# Minibinder design against Streptococcus PTS sugar transporter subunit IIA

Target sequence: MFERHLVNFSQETYQNKYQVIESTGHLPNKHIDNADLYIQDVKEREDAVPTYIGFGIAIPHAVSEGVKEPFVIYRKLKEPLIWSEDSEKVSHIFMIGVPKDKGSKQHLKIISELSKSLMREDYRNQLLHAENEDSVYRLLQQIEERLS

Starting binder: MKAEKKLKELKKEVDKIMEEYKDDEELQKKLKFLKRLIKQAEYIAGKDEDLYKLAYEILKEILEIILEEQRKKNQ

Computed backbone of the complex, before any changes:
């Protein structure tokens, strides 16, 4: 669910969250059967309740028929951007996808373990200040170990 | 109504703690994170009572972690 090729430090800048969601959903990902459908589902979900959660982090996500297996994409933005009107800037994206059936329980579990880890100051500081994709990936593997 | 009512009570508990410790900037950031997370969890749970119950238990555990981490910083 947390895989090395799903950890990405962006080399481009974006004007808004929809461009971020679009580009992130098009990253190579074997867990997605229909990227356009998944991206559309994430955008619609984002419009309902924006997913900025603090600490420069947003968690765009969807339950989607375009997703065959649960996954998390981590992305560090090259330049921080305003995610929601009058919100703080976002530099860190956890973009989550889960299958349509039976996905909501898994969704809550993913968000739970991610959030528990982020509330621990040492872990949060290591993750948010990591200098490369390999360091982020190793830290995310610790979260995956608790998801079983 | 049981799980939804408990989650509403959790929101009120968070607001009370935020008001009591309004000068603790770091605790404010963590509690704001939790409040935003509550909104995400409510959306995911929708109208499913079992998912709401799971969401409540998760969010309460996160509050306990926030408070424990804050006490360690104050030691």
């Amino acid at each position: 669910m947390f895989e090395r090729h799903l950890v990405n430090f962006s080399q481009e800048t974006y004007q808004n969250k929809y461009q971020v969601i679009e580009s992130t959903g098009h990253l190579p990902n074997k867990h997605i059967d229909n990227a356009d459908l998944y991206i559309q589902d994430v955008k619609e979900r984002e419009d309902a309740v924006p997913t900025y959660i603090g600490f420069g982090i947003a968690i765009p996500h969807a339950v989607s028929e375009g997703v065959k297996e649960p996954f998390v994409i981590y992305r560090k933005l090259k330049e921080p951007l305003i995610w929601s009107e009058d919100s703080e800037k976002v530099s860190h994206i956890f973009m989550i996808g889960v299958p349509k059936d039976k996905g909501s329980k898994q969704h809550l579990k993913i968000i739970s373990e991610l959030s528990k880890s982020l509330m621990r100051e040492d872990y949060r500081n290591q993750l948010l200040h990591a200098e490369n994709e390999d360091s982020v990936y190793r830290l995310l593997q610790q979260i995956e170990e608790r998801l079983s | 109504m049981k799980a939804e009512k408990k989650l509403k009570e959790l929101k009120k508990e968070v607001d009370k703690i935020m008001e009591e410790y309004k000068d603790d900037e770091e605790l404010q950031k963590k509690l704001k994170f939790l409040k935003r997370l509550i909104k995400q969890a409510e959306y995911i749970a929708g109208k499913d009572e079992d998912l709401y119950k799971l969401a409540y238990e998760i969010l309460k555990e996160i509050l306990e972690i926030i408070l424990e981490e804050q006490r360690k910083k104050n030691q």

All structures and binding effects described here are inferred by computation, not observed in experiments.

## Binder helix 2 and the target's V49–F55 loop

The starting binder, the first parent sequence, receives F33→Y, L37→P, K39→S and E69→D. F33 lies against target I53, F55, S115, L118 and M119, L37 touches target I111, K39 touches target V49, and E69 forms a salt bridge with target R120. With these substitutions, predicted binding gets much worse. Y33 keeps most of its neighbors, but S39 and D69 lose steady contact. P37 is a likely contributor, since proline disrupts a helix's backbone hydrogen bonding.

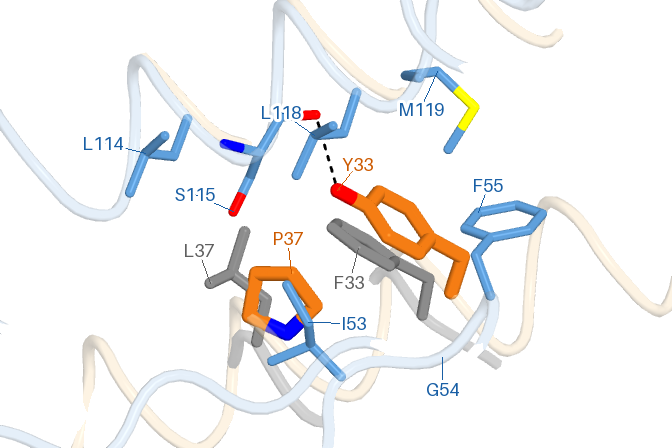
F33→Y and L37→P near target I53, F55, S115 and M119, with old side chains gray, new ones orange and target residues blue. In every panel, a dashed line is a polar contact in that particular model; a bond that most other predictions lack is treated as absent in the text.

The next variant combines R36→S, Y43→F, I58→F and E61→D. R36 rests on target Y52 and I53, Y43 on target R45, A48 and V49, and I58 on target L108 and S112, while E61 pairs with target K116. In terms of predicted binding, this is neither a gain nor a loss relative to the parent sequence. S36 and F58 make fewer contacts, but D61 keeps the salt bridge and F43 keeps the same neighbors, suggesting that the tyrosine hydroxyl is dispensable.

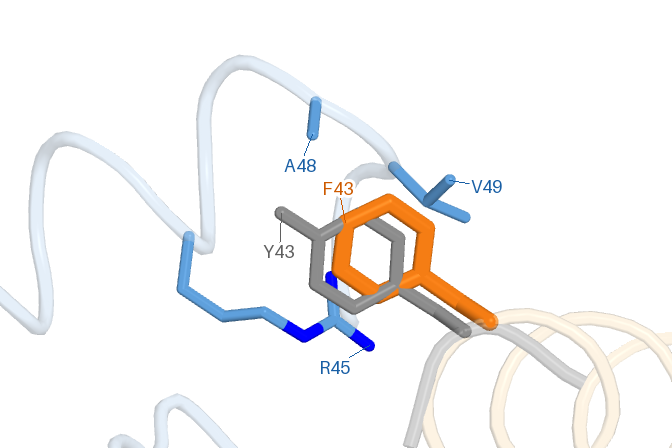
Y43→F beside target R45, A48 and V49.

F33→W, Q40→F, Y43→L and I44→V all fall in helix 2. Besides the aromatic contacts at 33 and 43, they affect Q40, which hydrogen-bonds to target R45 and the P50 backbone, and I44, which touches target H61, S104, H107 and L108. Modelled binding afterward is far worse than that of the parent sequence. W33 additionally reaches target I57, but F40 cannot make the hydrogen bonds, and L43 and V44 cover less of the target. These losses probably add up.

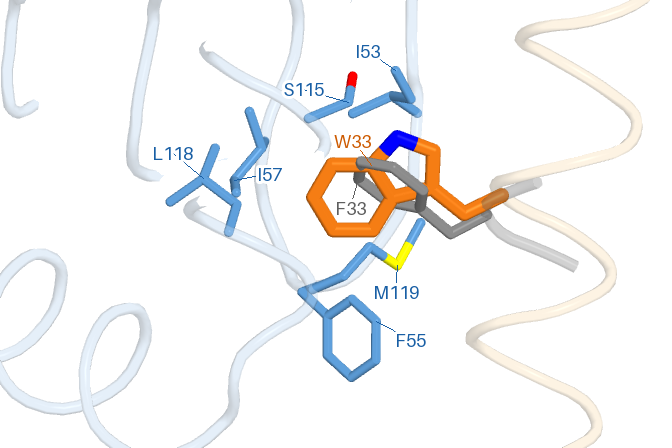
F33→W among target I53, F55, I57, S115, L118 and M119.

E26→W and E69→V replace glutamates that form salt bridges with target R124 and R120, respectively. This pair is flagged as probably looser than the parent sequence. W26 hydrogen-bonds to target E121, while V69 makes no lasting contact. Position 69 may matter more, because the bridge to R124 also disappears in the R36→S variant without a predicted penalty.

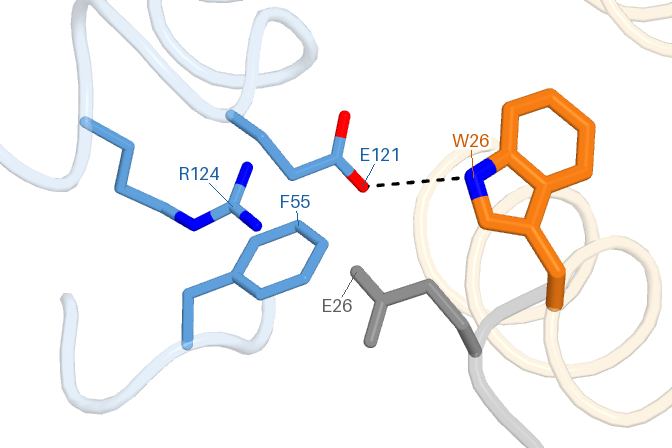
E26→W with target F55, E121 and R124.

## The region around target R45, H61 and L108

Another variant carries I44→V, A55→N, I58→V and I65→E. Binder I44, A55 and I58 all touch target L108, and I65 lies against target K116. Relative to the parent sequence, computed binding deteriorates sharply. V44 only grazes the target, V58 and the unchanged binder L51 leave L108, and E65 finds no steady partner. The likely cost is lost hydrophobic cover over L108, where the polar N55 is a poor replacement.

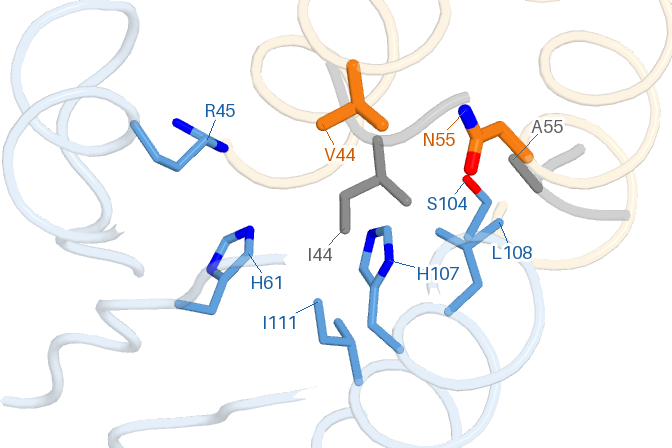
I44→V and A55→N near target R45, H107 and L108.

I44→E and E69→Q alter the isoleucine beside target H61, H107 and L108 and the glutamate paired with target R120. On this prediction, they would make binding essentially no different. E44 forms a salt bridge with target R45 and a hydrogen bond to H61, still touching H107 and L108. Q69 hydrogen-bonds to the target M119 backbone. New polar contacts plausibly offset those lost.

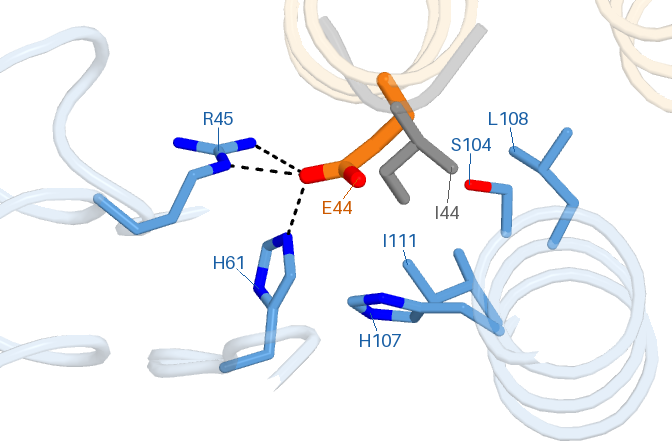
I44→E with target R45, H61, H107 and L108.

Next come E26→R, R36→V, Q40→D and E61→Q. In the parent sequence, E26 and E61 pair with target R124 and K116, R36 touches target Y52 and I53, and Q40 bonds to target R45 and P50. Here the predicted binding gets much worse. R26 has no stable contact, V36 keeps only I53, and Q61 retains a hydrogen bond without the charge pairing. D40 engages target R45 and H61 but gives up P50 and T51, so an acid may suit this position less than it suits 44, though the other substitutions could be responsible.

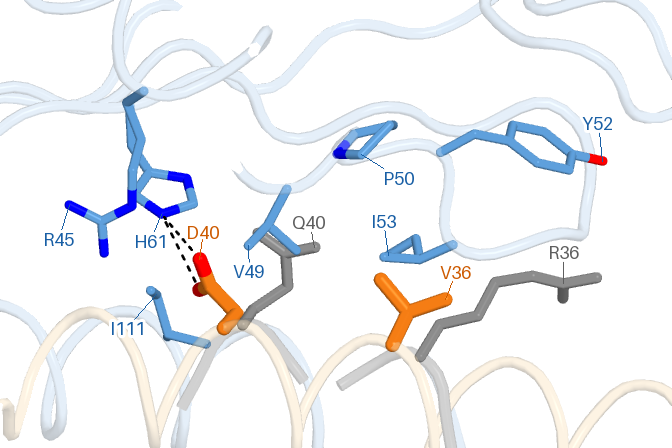
Q40→D and R36→V near target R45, P50, Y52, I53 and H61.

## Binder helix 3 and the target's S104–E121 stretch

L54→Y, I58→Q, I65→V and K73→R run along helix 3. L54 touches target K105 and L108, I58 touches target L108 and S112, I65 meets target K116, and K73 pairs with target E121. In predicted binding, the variant is an improvement, and it becomes the parent sequence. Y54 extends to target K109, Q58 hydrogen-bonds to S112 and K116, V65 settles against target M119, and R73 keeps the salt bridge. A ring suits the long hydrocarbon stems of lysines and an amide suits polar neighbors, but no single substitution can be credited.

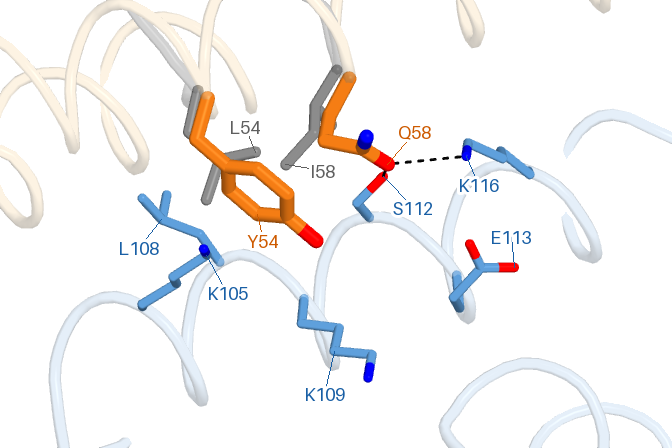
L54→Y and I58→Q along target K105, L108, K109, S112 and K116.

Y54→H and E69→K follow. Y54 spans target K105, L108 and K109, while E69 touches target R120 and bonds to the E121 backbone. Expected binding is now far worse than that of the parent sequence. H54 reaches only K105, and K69 scarcely meets R120. The smaller, more polar ring probably covers too little, and the lysine may be repelled by the arginine.

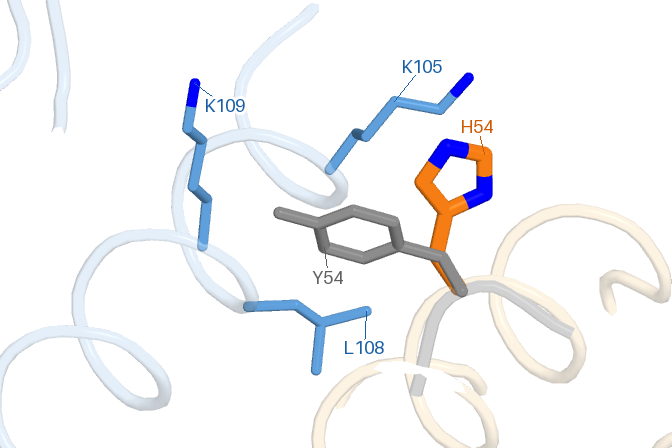
Y54→H beside target K105, L108 and K109.

A further variant has K29→Q, L51→D, A55→W and E61→D. K29 leans on target F55, L51 on target S104, K105 and L108, and A55 on L108, while E61 pairs with target K116. It is flagged as probably much looser than the parent sequence. Q29 and D61 keep their partners, but D51 is left with only a hydrogen bond to S104. W55 touches L108 and target I111, yet may be too bulky for an alanine's place. A charge at 51 beside this hydrophobic patch may also be costly.

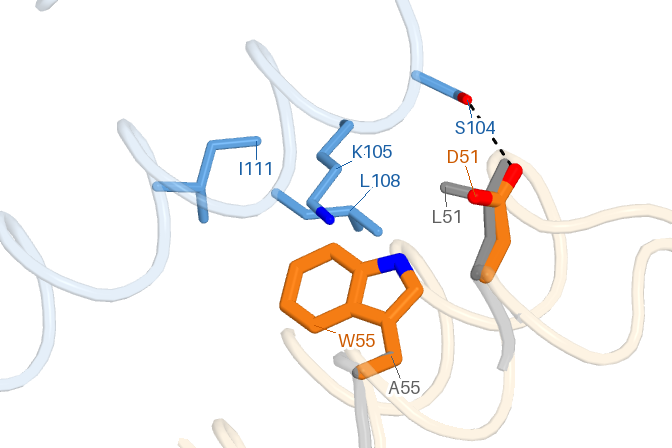
L51→D and A55→W near target S104, K105, L108 and I111.

## Contacts with target L108–M119 and the rim beyond

K30→S and A41→F change binder helix 2, where K30 rests against target M119 and A41 only just reaches target L108. Relative to the parent sequence, modelled binding improves, and both substitutions are carried forward. S30 makes little contact, whereas F41 lies against target L108, I111 and S112. The ring probably fills hydrophobic space that alanine leaves empty. Removing a lysine from the vicinity of target R124 may help too, and the effects cannot be separated.

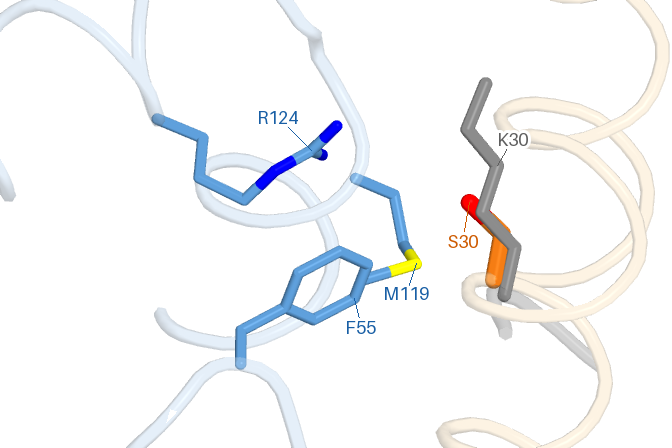
K30→S near target F55, M119 and R124.

E68→P and R73→L sit toward the binder's C-terminus. E68 brushes target R120, and R73 forms a salt bridge with target E121. By prediction, they would make binding weaker. Neither new residue holds a contact, and binder V65 and E69 come away from R120. The lost charge pair and a proline distorting helix 3 are both plausible causes.

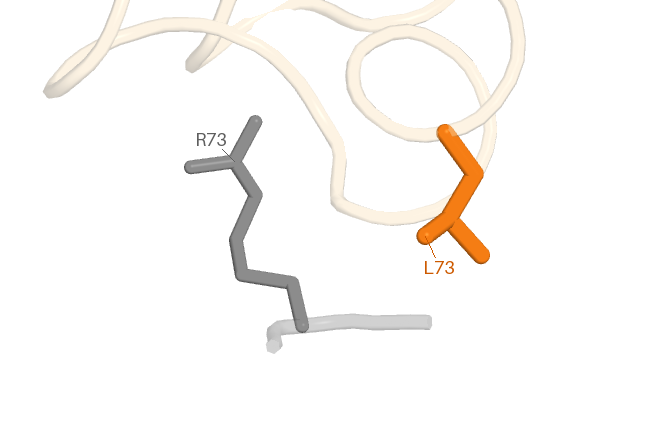
R73→L, with the old binder overlaid on the new pose and no target residue near enough to draw.

The next substitutions are E26→L, F33→Y, R36→A and L51→Q. E26 now sits near the like-charged target E121, F33 lies between target F55 and M119, R36 touches target Y52 and I53, and L51 touches target K105 and L108. Predicted binding stays about where it is. L26 meets F55 and E121, Y33 hydrogen-bonds to target S115, A36 keeps I53, and Q51 leaves L108 but bonds to the K105 backbone. Small gains and losses may cancel, and position 51 appears to tolerate a neutral polar residue.

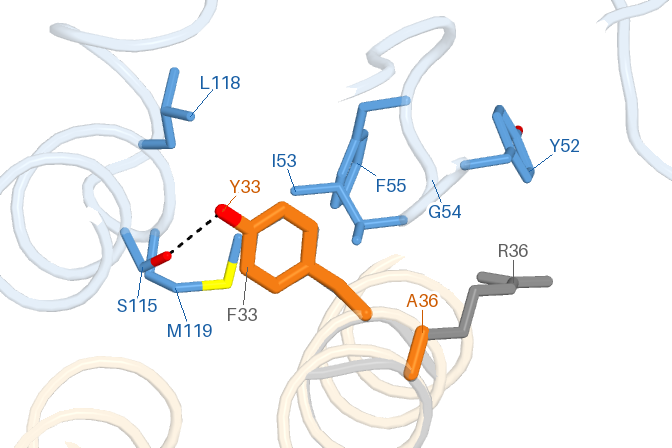
F33→Y and R36→A near target Y52, I53, F55, S115 and M119.

K29→A, L37→F, I66→A and R73→Q replace residues touching target F55, I53, M119 and E121, respectively. In terms of computed binding, this is a large step backward from the parent sequence. Each position keeps its partner, although Q73 trades the salt bridge for a hydrogen bond, and F37 adds target I111 and S115. The contacts do not readily explain so large a drop. Crowding by F37 or thinner packing at A66 is possible.

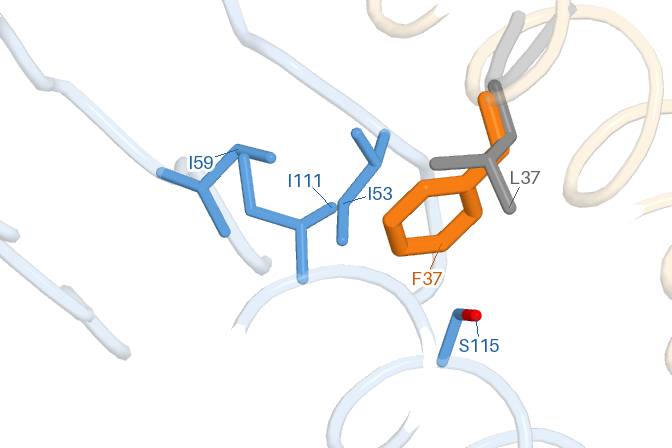
L37→F among target I53, I59, I111 and S115.

F33→Y appears again, with L51→W, A55→K and V65→S. F33 occupies its patch by target F55 and M119, L51 and A55 touch target L108, and V65 touches target M119 and R120. Binding is predicted to be worse than that of the parent sequence. Y33 and W51 keep their neighbors, but S65 makes only glancing contact and K55 puts a long, charged side chain against L108. Those two are the likelier causes, since Y33 also occurs in a neutral variant.

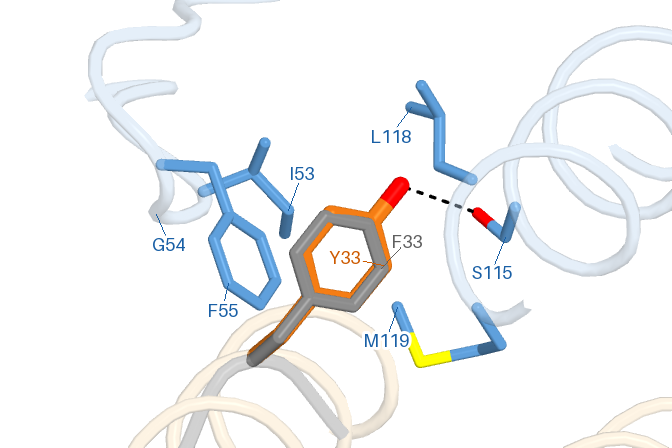
F33→Y with target I53, F55, S115, L118 and M119.

Another combination is F33→E, I44→L, Q58→L and R73→E. F33 covers target I53, F55 and M119, I44 touches target S104, H107 and L108, Q58 bonds to target K116, and R73 pairs with target E121. The variant is flagged as probably looser than the parent sequence. E33 brings a charge into a hydrophobic patch, and E73 faces the like charge of E121, both likely unfavorable. L44 also leaves S104 and H107, while L58 exchanges the hydrogen bond for nonpolar contacts.

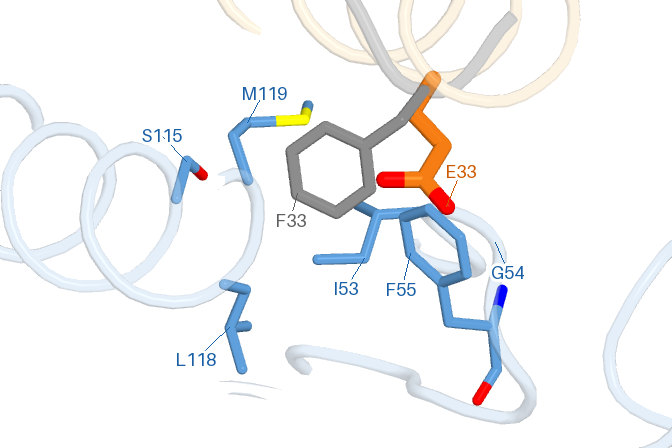
F33→E near target I53, G54, F55 and M119.

## The flanks and center of the interface

E26→Q, Y43→F, I44→D and E68→D come together. E26 lies near target E121, Y43 against target R45, A48 and V49, I44 against target S104, H107 and L108, and E68 at the edge of target R120. Relative to the parent sequence, expected binding persists roughly unchanged. Q26 makes little contact, F43 keeps its neighbors, and D68 pairs with R120. Like glutamate before it, D44 engages target R45 and H61, which may compensate for binder Q40 losing its hydrogen bonds.

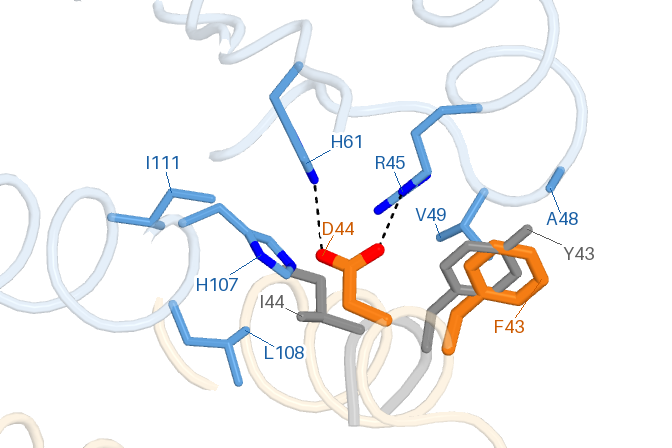
I44→D and Y43→F near target R45, A48, V49, H61 and H107.

K29→W and E61→Y put aromatic rings in place of a lysine touching target F55 and a glutamate paired with target K116. On this prediction, binding would be about the same. W29 touches F55 and target E88, and Y61 lies along K116 without a salt bridge. Either these positions are permissive or the added surface balances the lost charge pair.

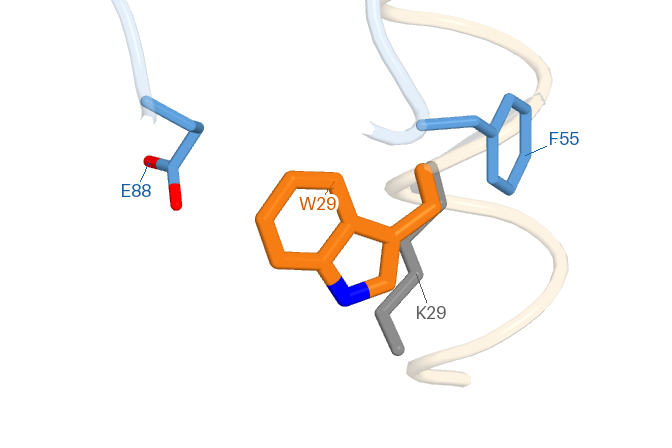
K29→W beside target F55 and E88.

F33→M, F41→W, Y54→F and V65→N alter the residues covering, respectively, target I53, F55 and L118; L108 and I111; K105 to K109; and M119 and R120. With this set, predicted binding gets worse. W41 keeps its neighbors, but M33 loses L118 and target S115, F54 loses K105, and N65 has no steady contact. Reduced coverage at several sites is the likely reason.

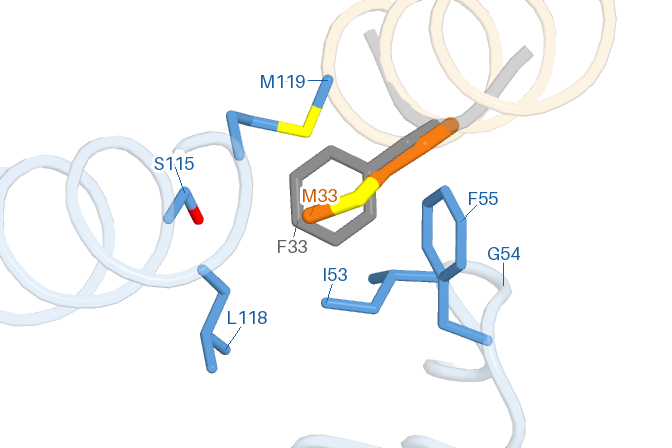
F33→M among target I53, F55, S115, L118 and M119.

## The resulting design

The best design carries K30→S, A41→F, L54→Y, I58→Q, I65→V and K73→R. It is predicted to bind better than the starting binder, and its interface is modelled with confidence.

Final sequence: MKAEKKLKELKKEVDKIMEEYKDDEELQKSLKFLKRLIKQFEYIAGKDEDLYKYAYEQLKEILEVILEEQRKRNQ

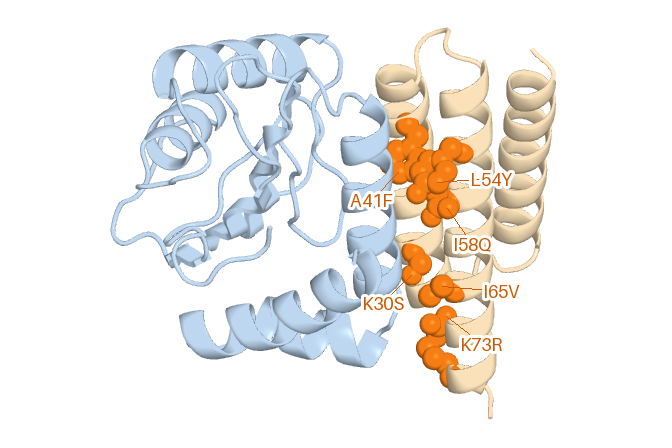
The whole final complex, with the target pale blue, the binder pale orange and side chains that differ from the start as orange spheres.

## What the target favors in a binder

The predictions favor hydrophobic cover over two patches, though most evidence comes from combined substitutions. Target I53, F55, L118 and M119 are best met by phenylalanine or tyrosine at binder 33, with leucine at 37, a branched hydrophobic residue at 65 and isoleucine at 66. Around target L108, the favored binder residues are phenylalanine at 41, leucine at 51, tyrosine at 54 and a small alanine at 55.

Beside these patches, the predictions favor binder Q40 for target R45 and P50, an aromatic ring at 43, and Q58 near target S112 and K116. Binder 44 accepts isoleucine or an acid that reaches target R45 and H61. At the rim, glutamate or glutamine suits binder 69, and a positive charge at 73 suits target E121. Binder positions 26, 29, 36 and 61 appear more flexible.

Predicted binding is lower in variants with proline in either contact helix, a charge at binder 33, 51 or 55, valine at 44, or a polar residue at 65. The same holds when a like charge faces target R120 from position 69 or target E121 from position 73.